Student: The target is Sm protein F from Vairimorpha, and the binder is an antibody Fv. How does the starting design sit on it?

Target: MNTVQTENPKQFLNRLINKKIRIFLKWGQYYEGVLIEFDKYFNFVLSECKEYDNEFINEMGSIFIRCNNVKTVQEILDL

Starting design: VH: EVQLQQSGAELVKAGASVKLSCPASGLSSTVYLWHWVKQRPEQGLEWIGRILPIFDRAKFDPKFQGKATITADTSSNTAYLQLSSLTSEDTAVYYCARSENTAITYWGQGTTLTVSS VL: DIQMTQSSSSFSVSLGDRVTITCKATEDVSDFVAWYQQKPGSAPRLLISGKSKLATGVPSRFSGSGSGKDYTLSITSLQTEDVATYYCQQFYGSPLTFGGGTKLEIK

Folding the sequences together gives this model.
Amino acid sequence: MNTVQTENPKQFLNRLINKKIRIFLKWGQYYEGVLIEFDKYFNFVLSECKEYDNEFINEMGSIFIRCNNVKTVQEILDL
Amino acid sequence: EVQLQQSGAELVKAGASVKLSCPASGLSSTVYLWHWVKQRPEQGLEWIGRILPIFDRAKFDPKFQGKATITADTSSNTAYLQLSSLTSEDTAVYYCARSENTAITYWGQGTTLTVSS
Amino acid sequence: DIQMTQSSSSFSVSLGDRVTITCKATEDVSDFVAWYQQKPGSAPRLLISGKSKLATGVPSRFSGSGSGKDYTLSITSLQTEDVATYYCQQFYGSPLTFGGGTKLEIK
Repeated sequence: MNTVQTENPKQFLNRLINKKIRIFLKWGQYYEGVLIEFDKYFNFVLSECKEYDNEFINEMGSIFIRCNNVKTVQEILDL
Repeated sequence: EVQLQQSGAELVKAGASVKLSCPASGLSSTVYLWHWVKQRPEQGLEWIGRILPIFDRAKFDPKFQGKATITADTSSNTAYLQLSSLTSEDTAVYYCARSENTAITYWGQGTTLTVSS
Repeated sequence: DIQMTQSSSSFSVSLGDRVTITCKATEDVSDFVAWYQQKPGSAPRLLISGKSKLATGVPSRFSGSGSGKDYTLSITSLQTEDVATYYCQQFYGSPLTFGGGTKLEIK
């Protein structure tokens, strides 16, 4: 069952619900947190978030991230 | 401290509908989920569903689709559970609850619903 | 749906005992497991989240462990206030599901 290589964004994000992800903002800062939900516009809600700008800045708890601020979304393999 | 003060007990006729409310106080988070949980007498806990108010998006256990509707009013910090076409199987205690991270952290005291014929 | 099974519905226990309650998921839930305590007439109370994180105000005699499909709640030096029903819950997949509960009774 290995169709992951051609996943569309919705399939990619659906698979990542309740998993730790990294979201890069357009200005270079990023958040790492657990993906709780996203909507059809690709706005995001994360929990247990940490904020980074090259180094750790702050613990954010649960946050809402507007789609227009997002550059990339990455899966974190934290095994 | 966050407090969830659910509406009082309800006695309702079979076939009718009911809307239970769960106002909250002491909230400091802007991102949170409301959950509703059913517990029949001497039985375990059943998750009904949740709503994420910021997306106005509810999700349900398939067993409750068509039975339950969950809504939230962010201006009053209140969640609602509406149950339709009531039967004796709906007689239970209904808990509202909140998660501000992954696990459910805050629980209301429960609302007893009794459905009569 | 992910089902959560608690193999024992009840335990008869003595004060001071170590008690271990197990919970098995039908799928790997990646440590997204919580444990709740419920006393008669009361709402559930969060004890453990993320398999092992102790909730605020919960005594250190409570602990959680496990991985994959298999999770445990442990109580060391059981006290009278620990007499309750204990539920596991997965929050990895939708719908969220609870175990059937394990009731502790003092012998």

Tutor: All structures and binding effects here come from computation, and none is measured. H: marks the heavy chain, L: the light chain, and target residues have no prefix. Numbering runs sequentially along each chain.

The binder lies across a surface made largely of strands. In CDR-H2, H:F55 rests against E37, F38, D39, N43, F44, V45 and F64, flanked by H:L52 and H:I54. H:R50, H:R57 and H:K59 all form salt bridges with E37. CDR-H1 touches the stretch from S62 to F64, and CDR-H3 hydrogen bonds to E48 and S62. From the light chain, L:F32 meets V34, and L:Y92 reaches N18 and K19. This design is the first template, and each round is compared with the best so far.

Student: Would H:F55V + H:R57H be expected to outcompete the template?

Tutor: No, it is predicted to lose. Valine is much shorter than the phenylalanine that spans E37 to F64. Histidine is shorter than arginine and mostly neutral, so it may give up the salt bridge to E37 and the hydrogen bond to the F38 backbone. The variant has no reliable pose, and either mutation could be responsible.

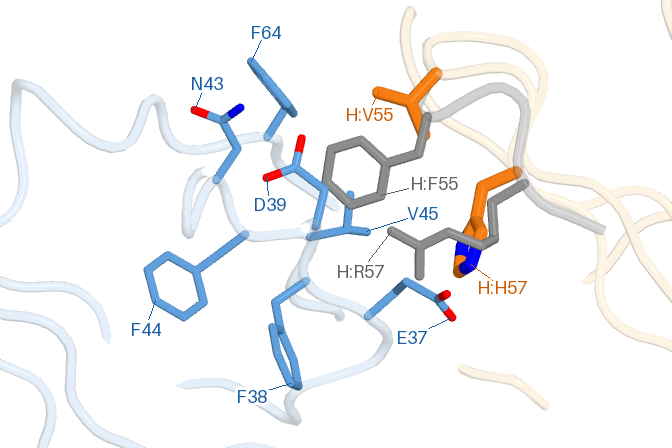
H:F55V + H:R57H near target E37, F38, V45 and F64, with old side chains gray, new ones orange and target residues blue. Each close-up shows one of several predicted models, with close polar atoms joined by dashes; the description keeps to bonds found in a majority of the models.

Student: What does H:I54V do to the modelled strength of the complex?

Tutor: Nothing notable. Valine lies against F64 as isoleucine does, so the extra carbon seems dispensable. H:R50 picks up a hydrogen bond to the I36 backbone, without evident benefit. The template stays.

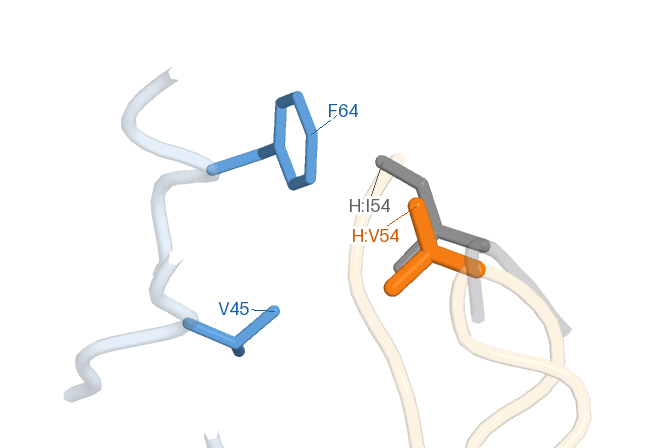
H:I54V beside target V45 and F64.

Student: Does L:Y92L make the binder bind better?

Tutor: No, predicted binding stays about the same. This CDR-L3 tyrosine leans on K19 and hydrogen bonds to it. Leucine gives that up and leans on N18, keeping the backbone hydrogen bond to N18, while H:N101 loses its packing against E48. The tyrosine side chain appears replaceable, but the mutation is not adopted.

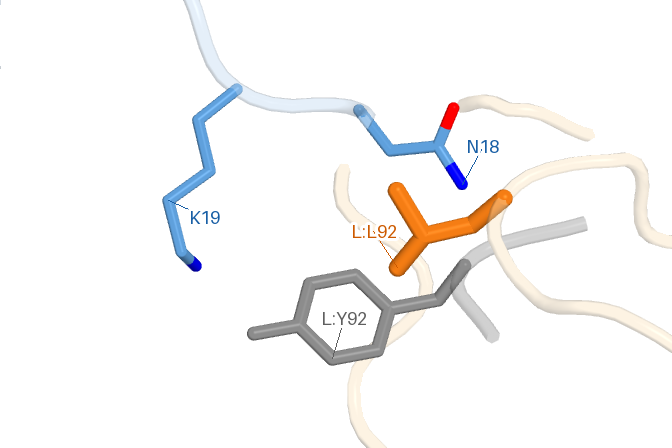
L:Y92L beside target N18 and K19.

Student: Would H:R50K + H:F55W be worth keeping?

Tutor: No, computed binding declines, and the pose becomes uncertain. Lysine keeps the positive charge that pairs with E37 but has less reach than arginine. Tryptophan may be too bulky for the space phenylalanine occupies by V45 and F64. I cannot separate the two effects.

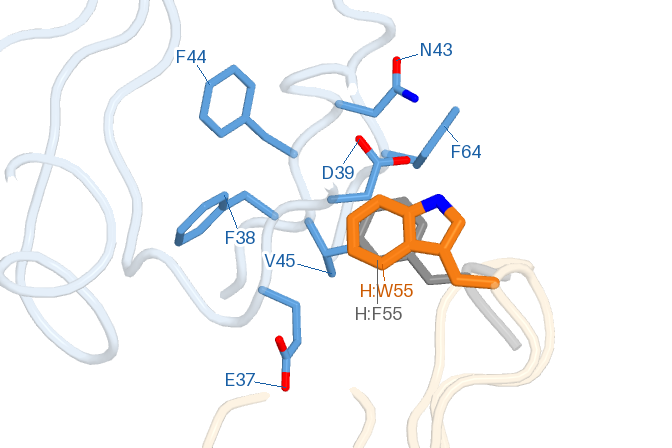
H:F55W with target E37, N43, V45 and F64.

Student: After H:K59Y, does binding go down?

Tutor: Yes, it is predicted to go down. The lysine forms a salt bridge with E37, which neutral tyrosine cannot do. With no dependable pose for the variant, I can only infer that the lost charge, or the added ring, is the trouble.

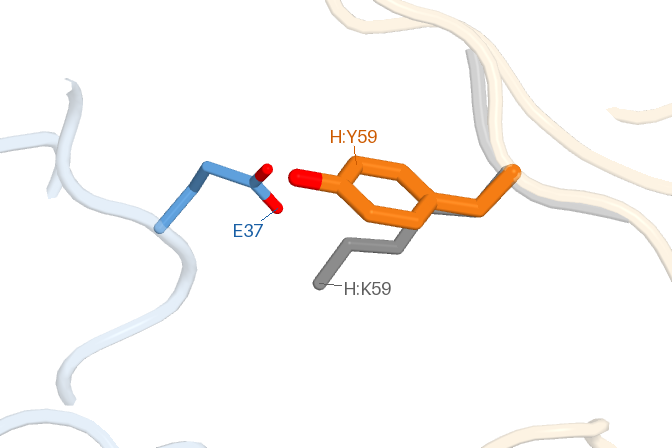
H:K59Y near target E37.

Student: How does H:F55T change affinity?

Tutor: The prediction is that it lowers it, and the binder no longer docks convincingly. This time position 55 changes alone. Threonine is short, branched and partly polar, so it presumably leaves much of the surface around F44, V45 and F64 uncovered.

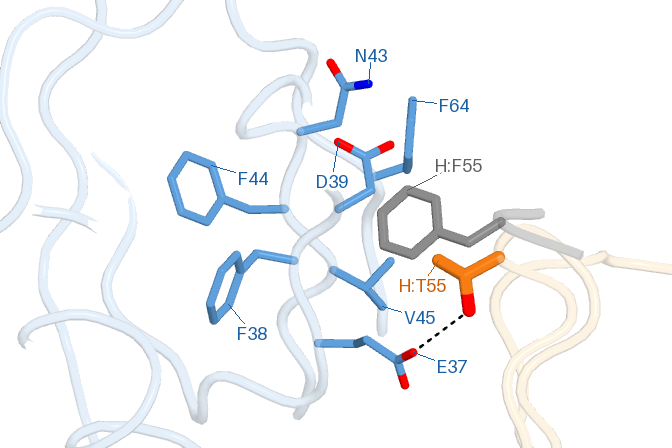
H:F55T with target F38, F44, V45 and F64.

Student: Would H:F55N outcompete the template?

Tutor: No, it is expected to lose, again without a trustworthy pose. An amide could in principle hydrogen bond to D39 or N43, which the phenylalanine touches. Together with threonine, though, this result suggests that the site prefers a larger nonpolar side chain.

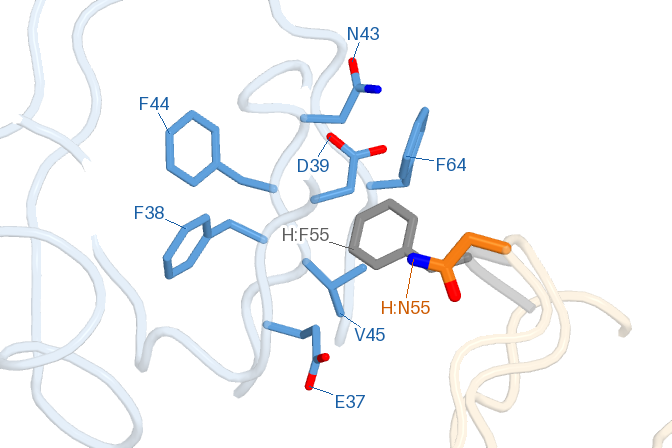
H:F55N with target D39, N43, V45 and F64.

Student: What does H:V31A + H:F55L do to the complex?

Tutor: It weakens it in the prediction. Alanine trims the CDR-H1 valine that sits against S62, I63 and F64, while leucine swaps the flat ring at 55 for a shorter, forked group. Both shrink side chains that touch F64, but the placement is too uncertain to show which matters.

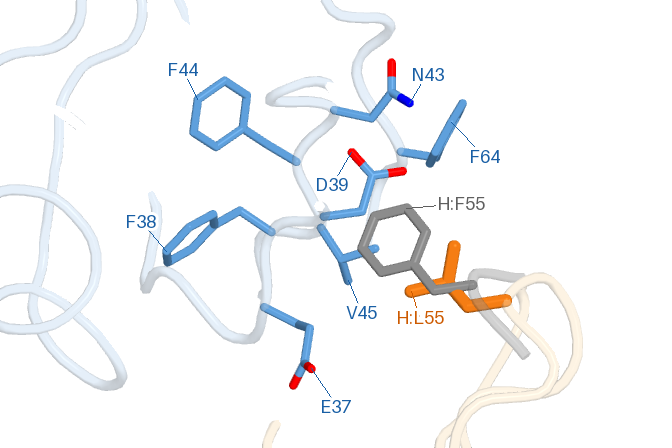
H:F55L with target E37, F44, V45 and F64.

Student: Does L:F32S + L:F91T improve binding?

Tutor: No, modelled binding is about the same. Serine in CDR-L1 drops the contact that L:F32 makes with V34, and position 91 in CDR-L3 has no lasting target contact before or after. Both rings can apparently go at little net cost. The template is still the starting design.

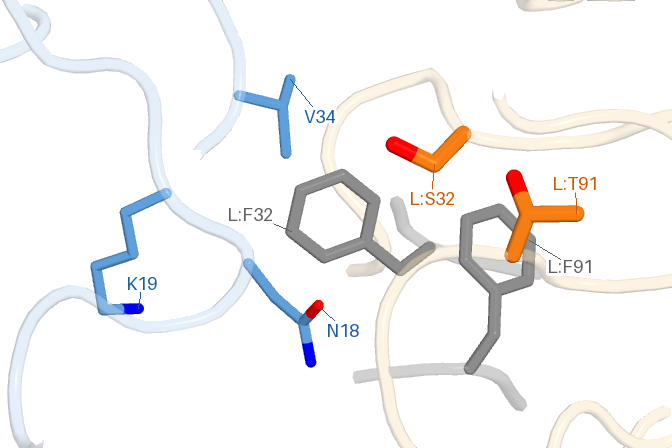
L:F32S + L:F91T near target N18, K19 and V34.

Student: Would H:F55M be worth keeping?

Tutor: Yes, predicted binding improves, and this becomes the template. Methionine touches the same residues as phenylalanine: E37, F38, D39, N43, F44, V45 and F64. Being long, nonpolar and flexible, it may mold to them better than a rigid ring while offering the reach that threonine and asparagine lack. H:R50 also gains a hydrogen bond to the I36 backbone, but that appears with H:I54V too, so it is unlikely to be the whole explanation.

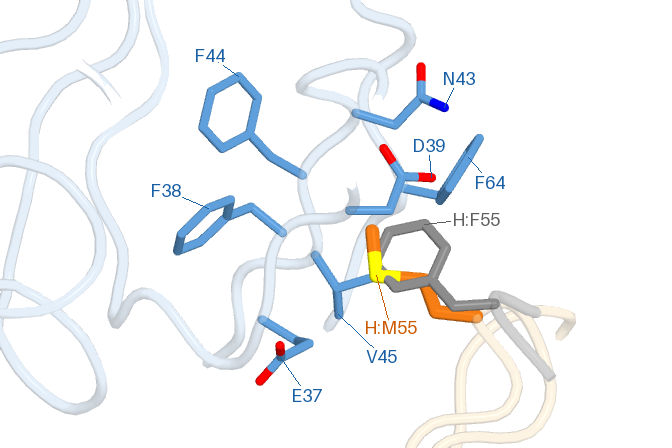
H:F55M with target E37, F38, V45 and F64.

Student: After H:R57I, does binding go down?

Tutor: No, it is predicted to go up by a large margin. The arginine lies along E37 and forms a salt bridge with it. Isoleucine loses that bridge but packs against both E37 and D39. Exposed salt bridges often yield little because both charges must shed water, and H:K59 is available to pair with E37. A compact nonpolar group beside H:M55 may therefore serve better. The mutation joins the template.

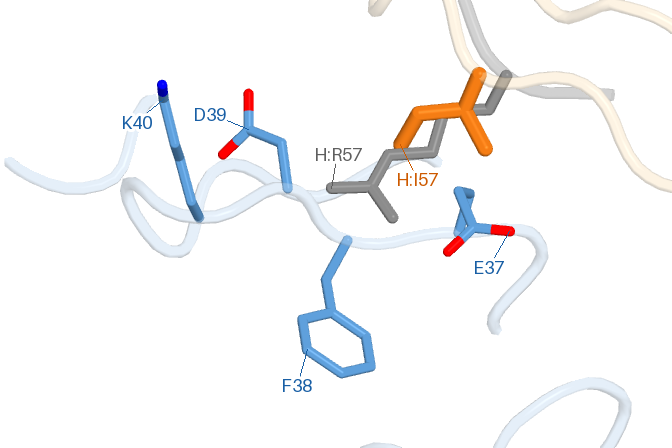
H:R57I with target E37, F38, D39 and K40.

Student: How does H:T30N + L:L96V change affinity?

Tutor: It raises the computed affinity, and both mutations are carried forward. Neither position, in CDR-H1 or CDR-L3, holds a steady target contact before or after. Elsewhere, H:Y32 comes to rest on S62 and H:T102 on V34, while H:V31 leaves I63. The loops may settle differently, but the contacts do not say how, or which mutation helps.

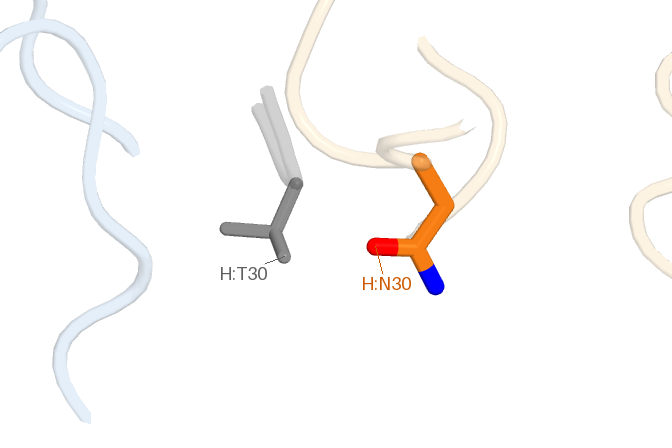
H:T30N, with no target residue close enough to be drawn.

Student: Would L:Y92Q outcompete this template?

Tutor: Plausibly not; they look evenly matched in the prediction. Tyrosine's packing on K19 gives way to a backbone hydrogen bond to N18. As with leucine, the ring seems optional, and the template is unchanged.

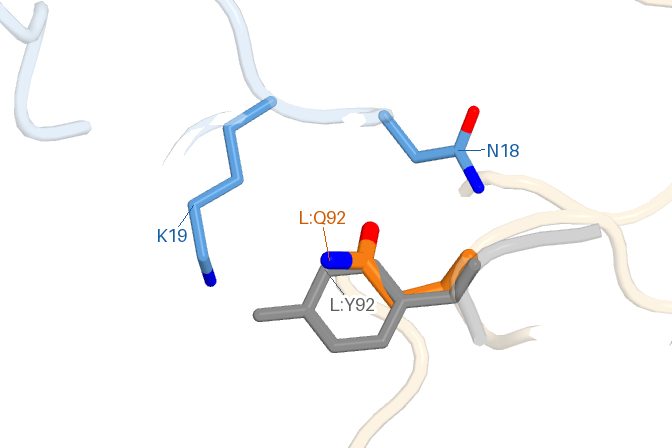
L:Y92Q beside target N18 and K19.

Student: What does H:I54V do to the complex on this background?

Tutor: Nothing notable is predicted. Valine again keeps the contact with F64, so either branched side chain seems adequate, even with methionine next door. Isoleucine stays.

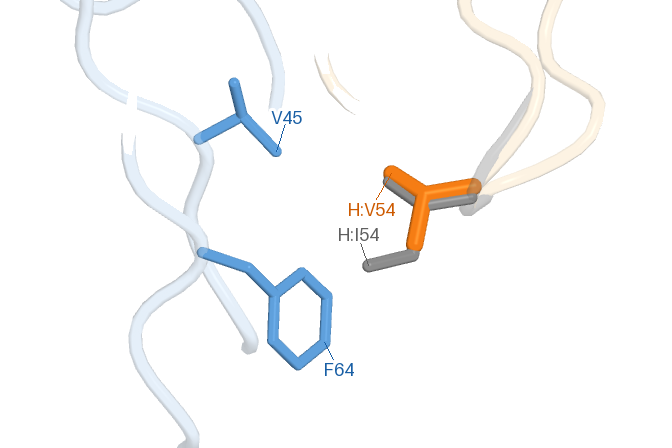
H:I54V near target V45 and F64.

Student: Does H:I54V + H:T102M make it bind better?

Tutor: No, expected binding is about level. Position 54 still meets F64. In CDR-H3, threonine touches V34 and hydrogen bonds to E48, whereas methionine only grazes N18. H:E100 also loses its backbone hydrogen bond to S62, H:N101 its packing on E48, and L:F32 its contact with V34. In exchange, H:N101 hydrogen bonds to E48 and H:V31 reaches V45, which may offset the losses. Neither mutation is kept.

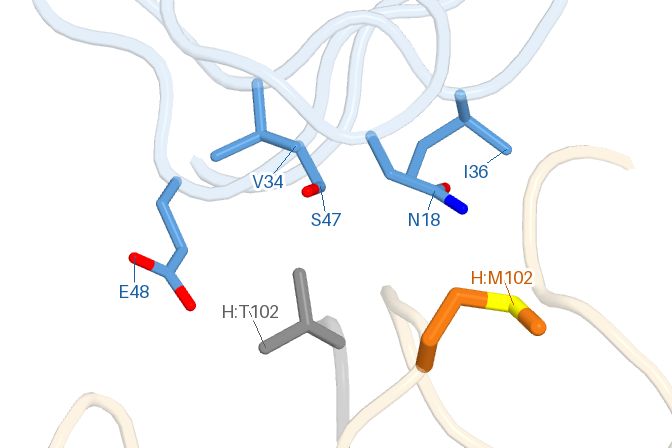
H:T102M with target N18, V34, I36 and E48.

Student: Would H:L33P + H:M55L be worth keeping?

Tutor: No, predicted binding declines. The CDR-H1 leucine at 33 packs against I36, and proline hardly reaches it, besides constraining the backbone. Leucine at 55 holds on to E37, F38, D39, V45 and F64 but loses N43 and F44, consistent with its shorter reach. Either loss could account for the drop.

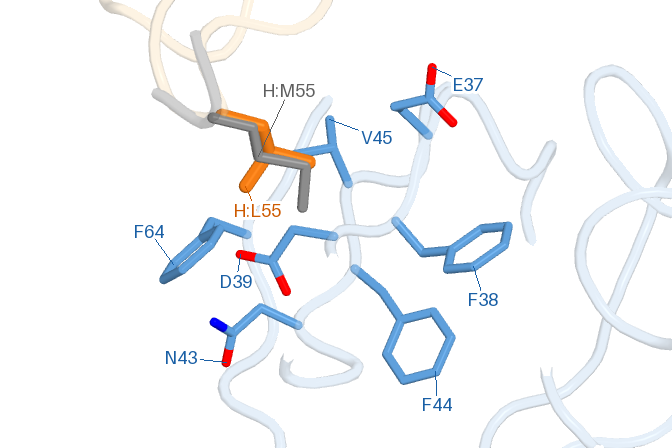
H:M55L with target E37, N43, F44, V45 and F64.

Student: After L:F32S + L:F91S, does binding go down?

Tutor: No, modelled binding goes up, and this becomes the template. Position 32 gives up its packing on N18 and V34, and position 91 goes from a backbone hydrogen bond with N18 to merely brushing it. Meanwhile H:T102 gains packing and a backbone hydrogen bond with E48. Removing the rings may let CDR-H3 settle closer. The similar L:F32S + L:F91T is neutral on the starting design, so the gain may depend on serine at 91 or on the intervening mutations.

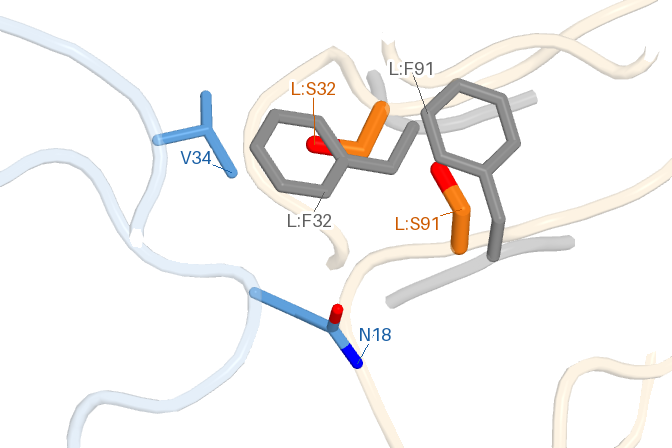
L:F32S + L:F91S near target N18 and V34.

Student: How does H:R50N + L:Y92D change affinity?

Tutor: It is predicted to lower it. Arginine at 50 hydrogen bonds to the I36 backbone, and the shorter asparagine makes no stable contact. Aspartate at 92 trades tyrosine's packing and backbone hydrogen bond with K19 for a salt bridge to it. Since 92 tolerates leucine and glutamine, I suspect the lost arginine, though the new negative charge could also be costly.

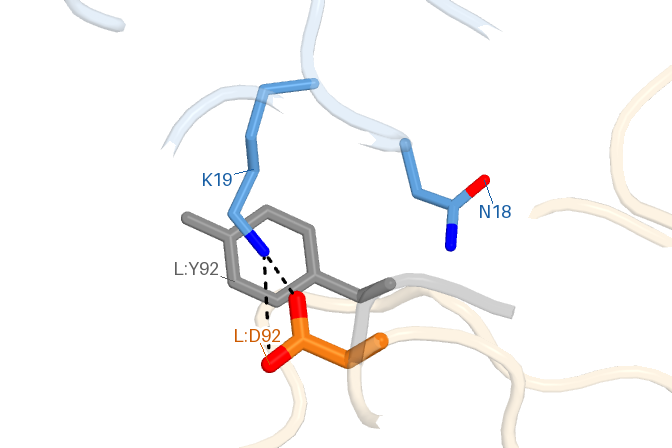
L:Y92D beside target N18 and K19.

Student: Which design comes out best overall?

Tutor: The one carrying H:T30N + H:F55M + H:R57I + L:F32S + L:F91S + L:L96V. It is predicted to bind far better than the start, and its modelled interface is confident.

Final design: VH: EVQLQQSGAELVKAGASVKLSCPASGLSSNVYLWHWVKQRPEQGLEWIGRILPIMDIAKFDPKFQGKATITADTSSNTAYLQLSSLTSEDTAVYYCARSENTAITYWGQGTTLTVSS VL: DIQMTQSSSSFSVSLGDRVTITCKATEDVSDSVAWYQQKPGSAPRLLISGKSKLATGVPSRFSGSGSGKDYTLSITSLQTEDVATYYCQQSYGSPVTFGGGTKLEIK

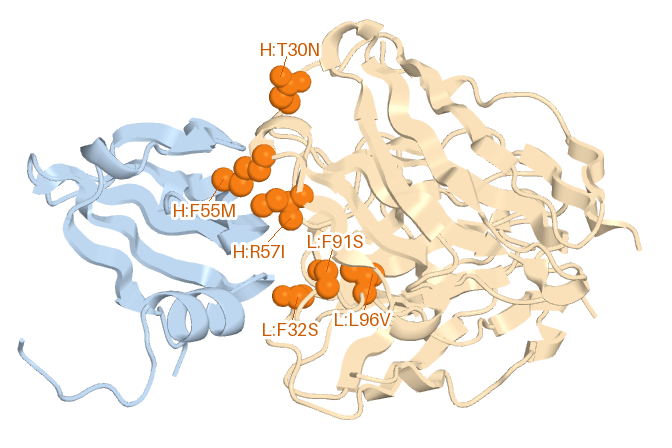
The whole final complex, with the target pale blue, the binder pale orange and side chains that differ from the start as orange spheres.

Student: So what does this target want from a binder?

Tutor: The predictions favor an interface centered on CDR-H2. Position H:55 needs a sizable nonpolar side chain spanning E37 to D39, N43 to V45, and F64. Methionine does best, and phenylalanine also serves. Beside it, they favor isoleucine over arginine at H:57, against E37 and D39, and lysine at H:59 to pair with E37. H:L52 covers E37 and V45, and H:54 can be isoleucine or valine against F64.

Around that center, H:R50 and H:L33 engage I36 and look worth retaining, though neither is changed alone. CDR-H1 and CDR-H3 meet S62, and CDR-H3 also meets V34 and E48. The light chain seems more permissive: L:92 accepts several neutral side chains, and serines at L:32 and L:91 together help on the improved background.

The predictions argue against short polar residues at H:55 and tyrosine at H:59. Valine, leucine and tryptophan at H:55, and proline at H:33, are also suspect, although they lose only in combination with other mutations.